Reading a nanobody interface one swap at a time

The target is a cytoplasmic protein from Gammaproteobacteria: MNRFFNELIDTHVKIEDWIGQGKGDLEALLSRFDRNFTMISINGHKLDYLTLEAFFQNNCGTKDGIKIVMDKMEILAEWSQGALVSYVERQILPHNIETLRHSTVLLTLEGDEVLWRHLHETPASE

The starting binder is a nanobody: QVQLVESGGGLVQTGGSLRLSCAASGRTFDVSGMGWFRQAPGKEREFVSSINWGGDKTFYANSVKGRFTISRDNAKNTVYLQMNSLKAEDTAVYYCAAIVEIDSTGPFGSVELYWGQGTQVTVSS

Predicted structure:
Amino acid sequence: MNRFFNELIDTHVKIEDWIGQGKGDLEALLSRFDRNFTMISINGHKLDYLTLEAFFQNNCGTKDGIKIVMDKMEILAEWSQGALVSYVERQILPHNIETLRHSTVLLTLEGDEVLWRHLHETPASE
Amino acid sequence: QVQLVESGGGLVQTGGSLRLSCAASGRTFDVSGMGWFRQAPGKEREFVSSINWGGDKTFYANSVKGRFTISRDNAKNTVYLQMNSLKAEDTAVYYCAAIVEIDSTGPFGSVELYWGQGTQVTVSS
């Protein structure tokens, strides 16, 4: 399995555990993100490391029953110190609420660690 | 928009105590939590403590656990940070932040942080 695909899967499993069941270690989860991390959410809002940290603190176990399904992971570009990866993410919540998004993530390498540097999400049809 | 006013900063000796307060006003119905951050000269702003509305969960940076306590006045949009056993390392500008959830669906929901003006805490030896 590609190391970048493994990072995407592993991080989403940990996020699901945290926001869904309130399980896991927040410090370890946050350590996967570069201190200069930024993202554009599906609603077009900008987040950085501080707002991401606040989001996870505010959402420990608040989304009981959430399922996160990853699909169609593809390396768009790869170089010696990072990769640009696209994927599709389906989120399933109780009461038949689902969202689907296209995501593009910039992942960088720091030694043996894969860090999330920038994430851009857009809503997907269907 | 939400507006935040901090108070309670000042000069205190090592081992002393201070109580910071932060009152939220204006558009407060979107606020889902509040917290305290601090910034020492030449350093990046860092998390200190937070409390969310939806479960009374509190979080603390490891450097302040056991010494600082965050609390909320349920009748007001006001949070407090009780700071005990203060150390020189606690010297910083302390910022109150309001956490506004814009979209809470999915693993990377959207929040915004709204900041107060900051209040100086100086701990002298």

The site centres on the target's helical stretch from L50 to N58, along with the nearby I15, W18 and I19, strand residues such as M39, S41, H45 and Q91, and the loop carrying I42 and N43. The binder's CDR3 sets F108 among hydrophobic side chains, while CDR1 and CDR2 meet the target's Q57 and N58. Framework residues cover the target's L50.

Nothing here comes from a binding experiment: every structure and outcome is predicted. Numbering runs sequentially along each chain, without an antibody scheme. Swaps always name binder residues, and each candidate is built on and compared with the running best, initially the starting nanobody.

The first candidate makes G106V and V111L in CDR3, and predicted binding stays about the same. V106 reaches the target's T99, whereas L111 keeps the target's F55 but leaves T51. Binder D103 also loses its hydrogen bond to target N43. Gains and losses may cancel, and neither swap is kept.

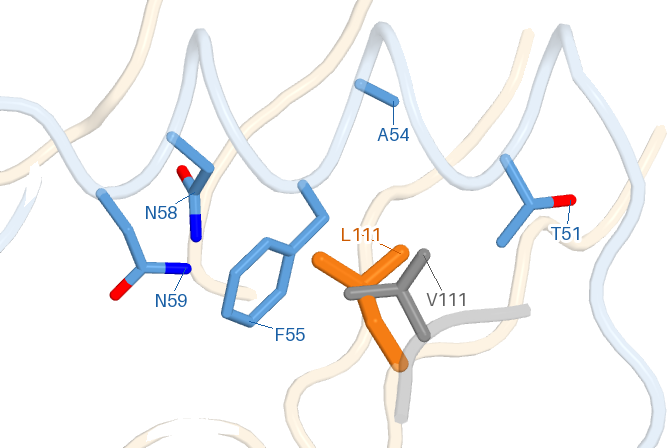
V111L beside target T51, A54 and F55, with the old side chain gray, the new one orange and target residues blue. These views use one predicted model apiece and draw its polar contacts as dashes; the text counts only contacts that most of the models share.

G33L in CDR1 with G109S in CDR3 is expected to reduce affinity. The glycines only graze the target, G33 at N58 and G109 at L47 and F55, and the candidate has no reliable pose. Either spot may lack room for a side chain or need glycine's flexibility. Both glycines stay.

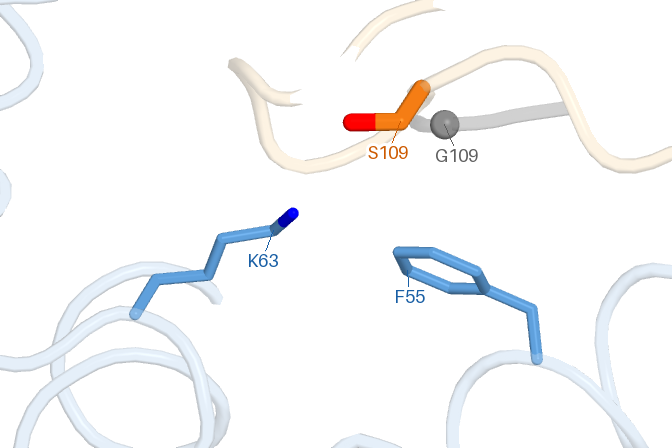
G109S near target F55 and K63.

With S50L in CDR2 and P107I in CDR3, the modelled interaction gets stronger. Binder position 50 trades a hydrogen bond to target Q57 for packing against it. I107 keeps only the target's Q91 among the proline's partners, while binder F108 gains target F56 and loses W116. Hydrophobic packing may outweigh the hydrogen bonds lost here and at binder E101 and S110, though the swaps cannot be credited separately. This becomes the running best.

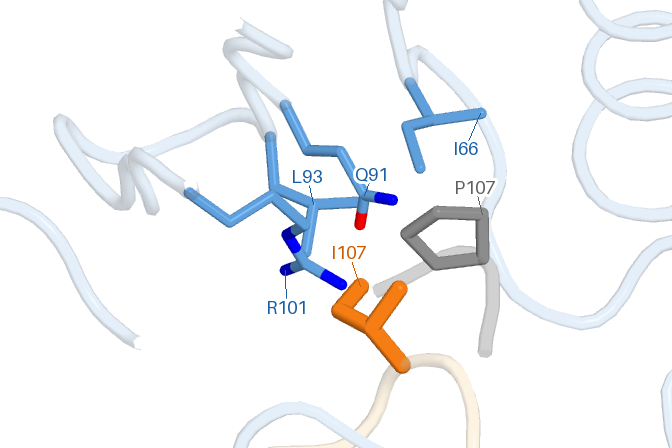
P107I among target I66, Q91, L93 and R101, with the old binder laid onto the new pose.

Pairing I99V with E112D in CDR3 leaves expected affinity essentially unchanged. The shorter V99 keeps the target's N58 but leaves A54, and D112 settles against the target's H45, which the glutamate only brushed. Both conservative swaps seem tolerated, but neither is adopted.

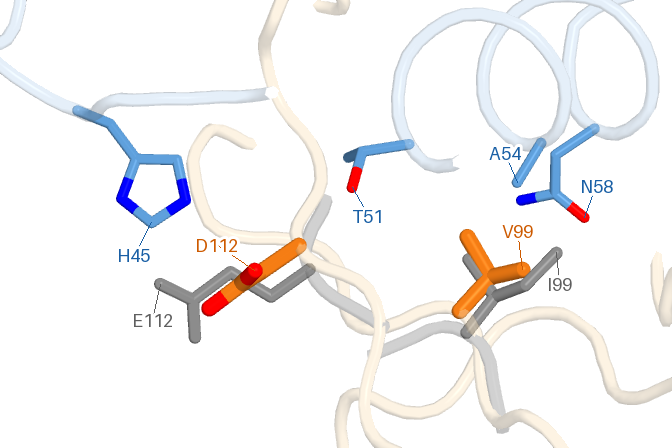
I99V and E112D with target H45, T51, A54 and N58.

N52Y, alone in CDR2, is predicted to diminish binding greatly. The asparagine hydrogen-bonds to the backbone of target Q57 and rests against N58; with tyrosine, no dependable pose emerges. A long aromatic side chain probably cannot reproduce that short polar reach, and N52 stays.

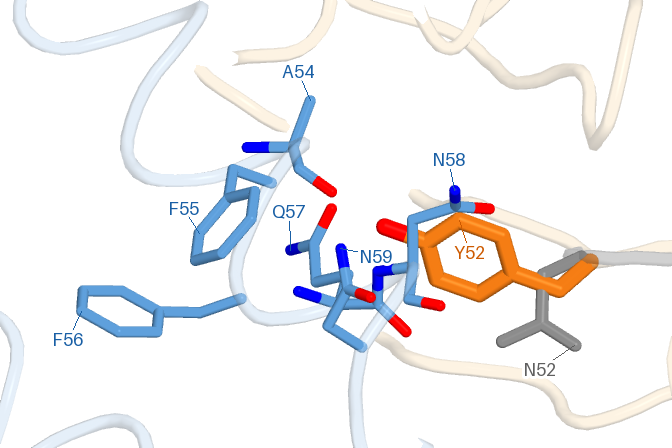
N52Y near target Q57, N58 and N59, with the variant laid onto the earlier design's pose.

S32T in CDR1 plus L50K in CDR2 makes the modelled interaction far weaker. Before, S32 hydrogen-bonds to target N58 and the leucine packs against target Q57; afterwards the binder cannot be placed with confidence. Burying lysine's charge could be costly, but threonine's extra methyl might also interfere. The pair is dropped.

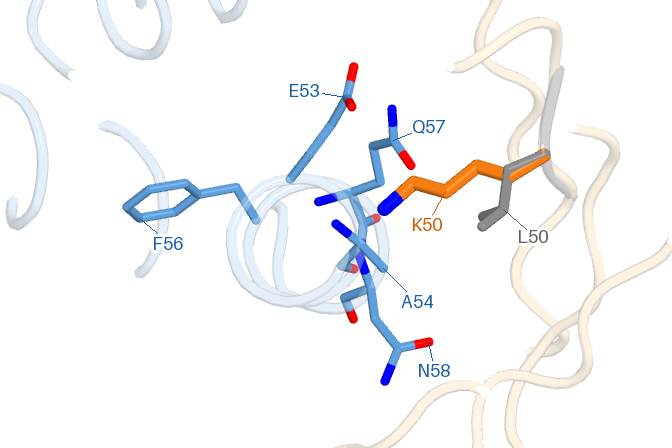
L50K near target E53, A54 and Q57, with the variant laid onto the earlier design's pose.

Combining I99V and I107L has little effect on predicted binding. V99 again gives up the target's A54, and L107 lies against the target's Q91 just as isoleucine does. Similar aliphatic side chains appear to do similar work here, so the running best stands.

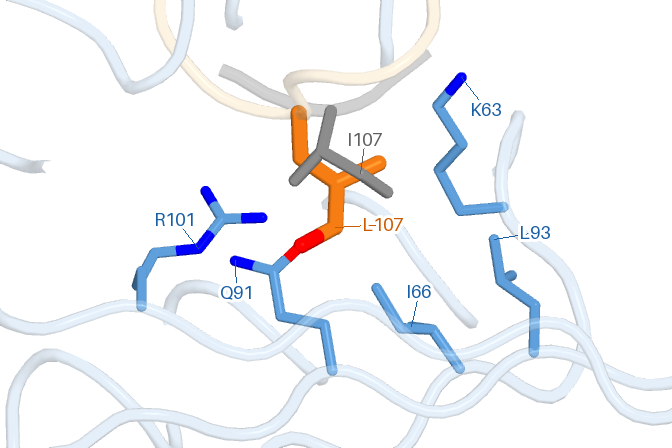
I107L among target K63, I66, Q91 and L93.

F59W in CDR2 with L113D in CDR3 is expected to reduce affinity sharply. F59 normally packs against target W18 and Q57, and L113 against target L50, T51 and A54. No trustworthy pose survives the swaps. Tryptophan may be too large, or aspartate poorly suited to a largely nonpolar patch, and both are discarded.

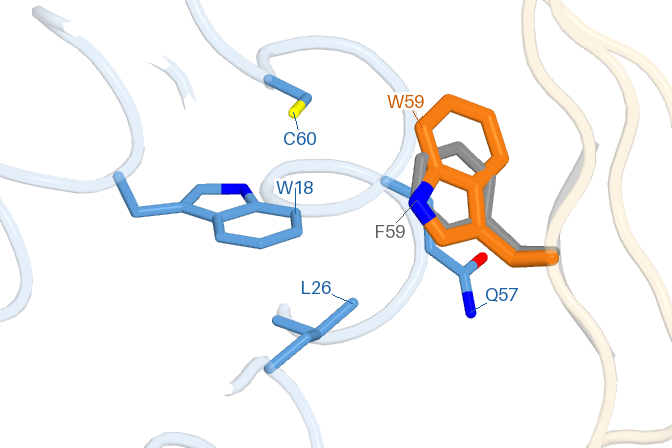
F59W near target W18, L26 and Q57, with the variant laid onto the earlier design's pose.

I99V together with G106T is predicted to boost binding greatly. V99 keeps the target's N58, and T106 packs against the target's I42, where glycine only skimmed K63. Nearby, binder I107 gains target L93 and the backbone of binder G109 hydrogen-bonds to target N43; binder L50 also picks up target A54. The CDR3 loop may be better seated, although neither swap is tested alone. Both enter the running best.

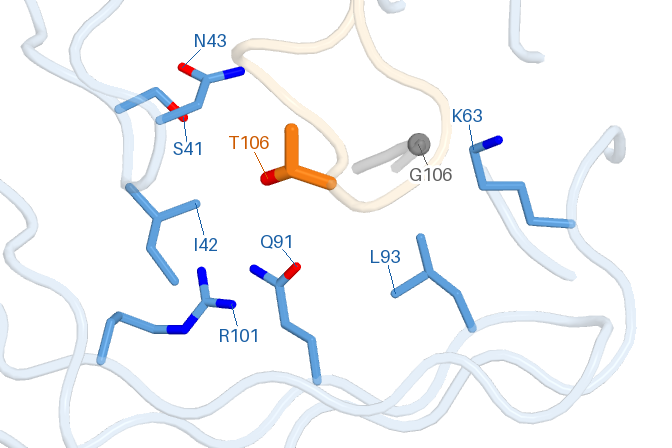
G106T beside target S41, I42 and N43.

When L50Y and F108L are combined, the modelled interaction gets much weaker, and the pose becomes uncertain. F108 ordinarily fills a pocket of target I15, M39, L47, L52, F55 and F56, which leucine might underfill. Tyrosine could equally crowd the target's A54 and Q57. Neither is retained.

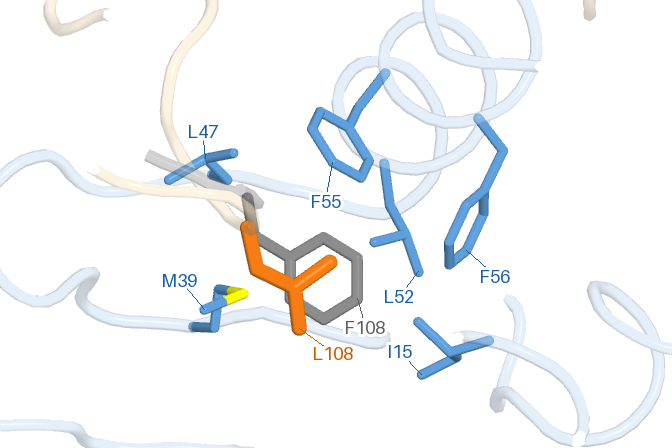
F108L with target I15, M39, L47, L52, F55 and F56.

T106I with I107L is predicted to diminish binding. I106 keeps the target's I42 and adds N43, while L107 exchanges the target's K63 and L93 for F55 and I66. Binder D103 loses its hydrogen bond to target N43, as it did in the candidate carrying V106. A purely hydrophobic residue at 106 may disturb this polar edge, though both cases involve a second swap. The running best is unchanged.

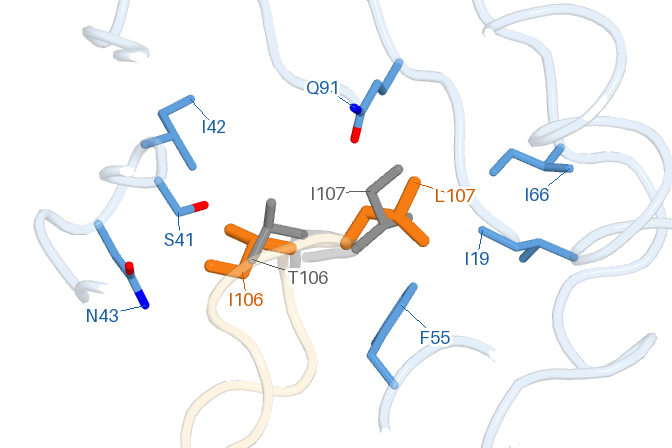
T106I and I107L among target I42, N43, F55, I66 and Q91.

Making L50S and I107A is expected to reduce affinity substantially. Serine recovers the hydrogen bond to target Q57 but gives up packing on A54 and Q57. Alanine hardly reaches the target's I19, K63 and Q91, which isoleucine contacts, and binder G109 loses a backbone hydrogen bond to target S41. Both smaller side chains probably leave gaps, and the pair is set aside.

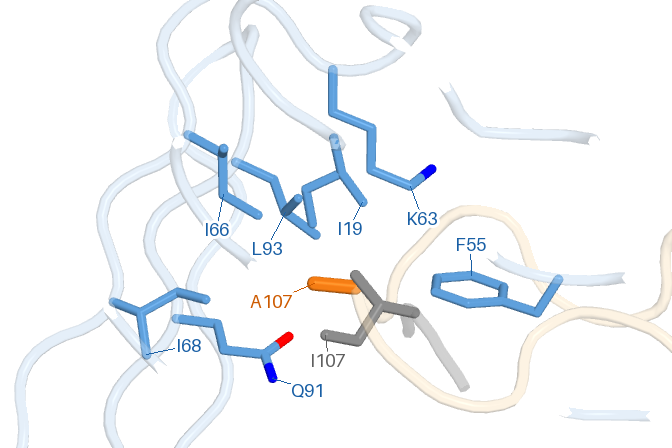
I107A among target I19, K63, Q91 and L93.

With I107L and E112K, the modelled interaction holds about steady. L107 loses the target's L93 but adds F55 and I66. Position 112 stays peripheral, brushing target H45 before and T51 after, which may explain why reversing its charge is tolerated. The result also hints that T106I drove the earlier loss alongside I107L. Nothing is carried forward.

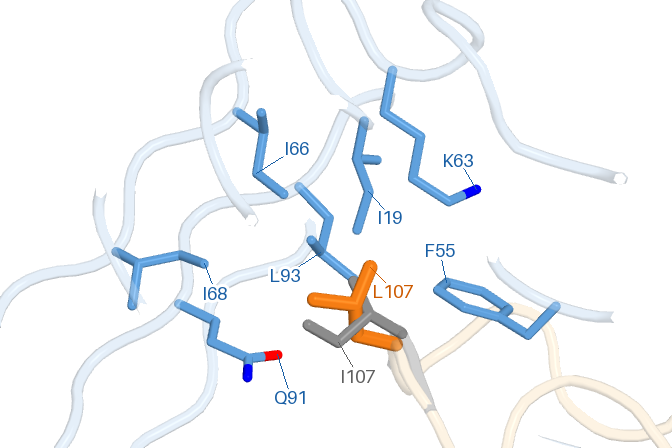
I107L among target I19, F55, I66, Q91 and L93.

N52E plus L113Y is predicted to diminish binding severely, and no convincing pose is found. Glutamate cannot donate the hydrogen bond that asparagine can offer the backbone of target Q57. Tyrosine may also be too bulky for the leucine's seat on target L50, T51 and A54. Either could be responsible, and both are rejected.

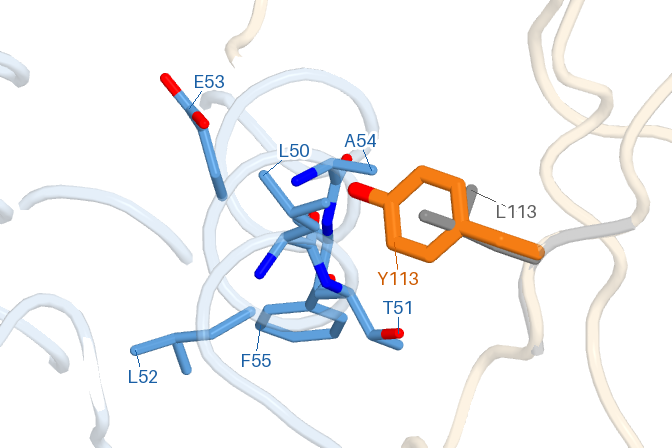
L113Y near target L50, T51 and A54, with the variant laid onto the earlier design's pose.

N52Y is tried on the current running best, and the modelled interaction gets far weaker. This time there is a pose to read: tyrosine still touches target N58 but loses the hydrogen bond to the backbone of Q57. Framework residues E44 and R45 also lose their polar links to target R35, suggesting that the whole binder shifts. Asparagine remains.

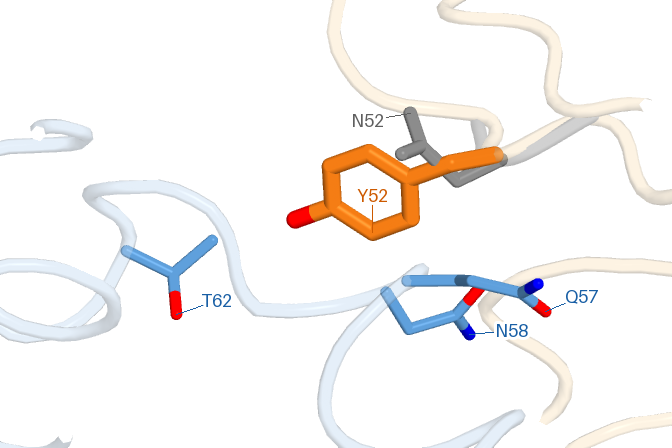
N52Y beside target Q57, N58 and T62.

W53G, alone in CDR2, is expected to enhance affinity. The tryptophan has no consistent target contact, whereas the glycine's backbone hydrogen-bonds to target N58. The backbone of binder G33 now does so too, and binder K57 meets target C60. Removing the bulky ring plausibly lets both loops move closer. This becomes the running best.

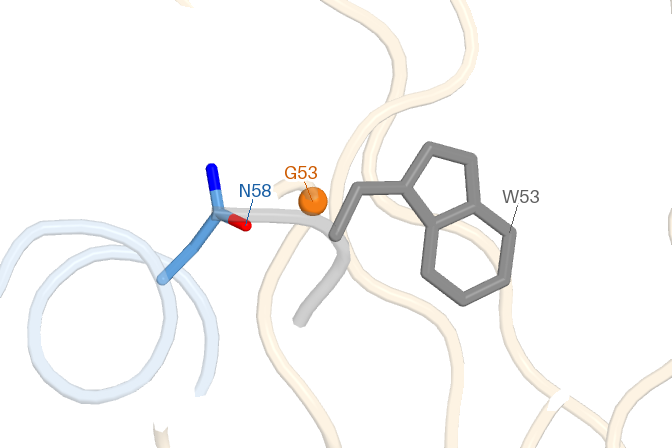
W53G next to target N58.

L50S with E112T is expected to reduce affinity greatly. Serine again replaces packing on target A54 and Q57 with a hydrogen bond to Q57, and T112 loses the glutamate's contact with target H45. The backbone bonds from binder G33 and G53 to target N58 also disappear. Because position 112 has tolerated other swaps, suspicion falls on the serine, without proof. Neither swap is kept.

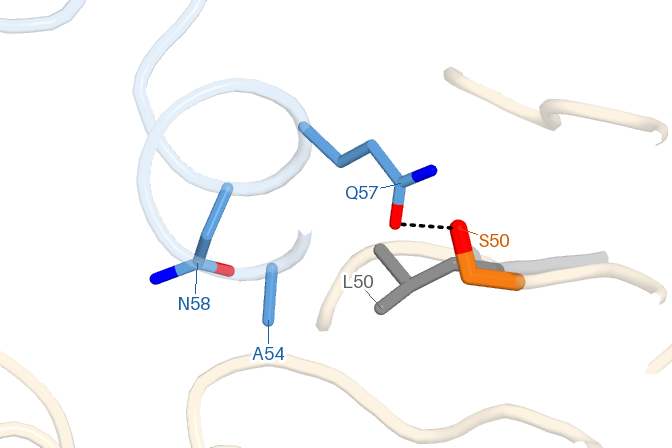
L50S beside target A54, Q57 and N58.

The best design overall carries S50L, W53G, I99V, G106T and P107I. It has a confidently modelled interface and is predicted to bind far more strongly than the start.

Its sequence is: QVQLVESGGGLVQTGGSLRLSCAASGRTFDVSGMGWFRQAPGKEREFVSLINGGGDKTFYANSVKGRFTISRDNAKNTVYLQMNSLKAEDTAVYYCAAVVEIDSTTIFGSVELYWGQGTQVTVSS

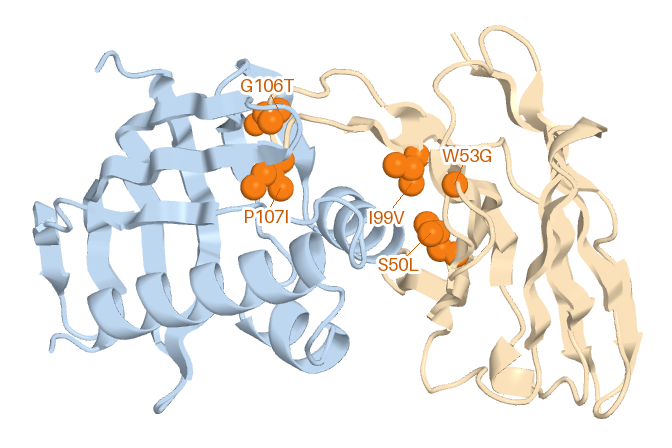
The final complex, with the target pale blue, the binder pale orange and side chains that differ from the start as orange spheres.

For this target, the predictions favor a hydrophobic core with close polar contacts around it. In the binder, that means phenylalanine at 108 for the pocket, isoleucine or leucine at 107 against target I19 and Q91, and leucine at 50 over target A54 and Q57. Binder F59 covers target W18, while binder L113, F37 and W115 cover target L50. Threonine at 106 accompanies the largest gain, although its contact with target I42 does not persist in the final model. Binder positions 99 and 112 appear more forgiving.

Around the target's Q57 and N58, the predictions favor small binder residues: S32, N52 and glycines at 33 and 53. Binder D103 and G109 supply hydrogen bonds to target N43. The clearest thing to avoid is tyrosine at 52. With less certainty, since they come only from paired swaps, the predictions also disfavor serine, lysine or tyrosine at 50, isoleucine at 106, shrinking 107 or 108, enlarging 33, 59 or 109, and charge or extra bulk at 113.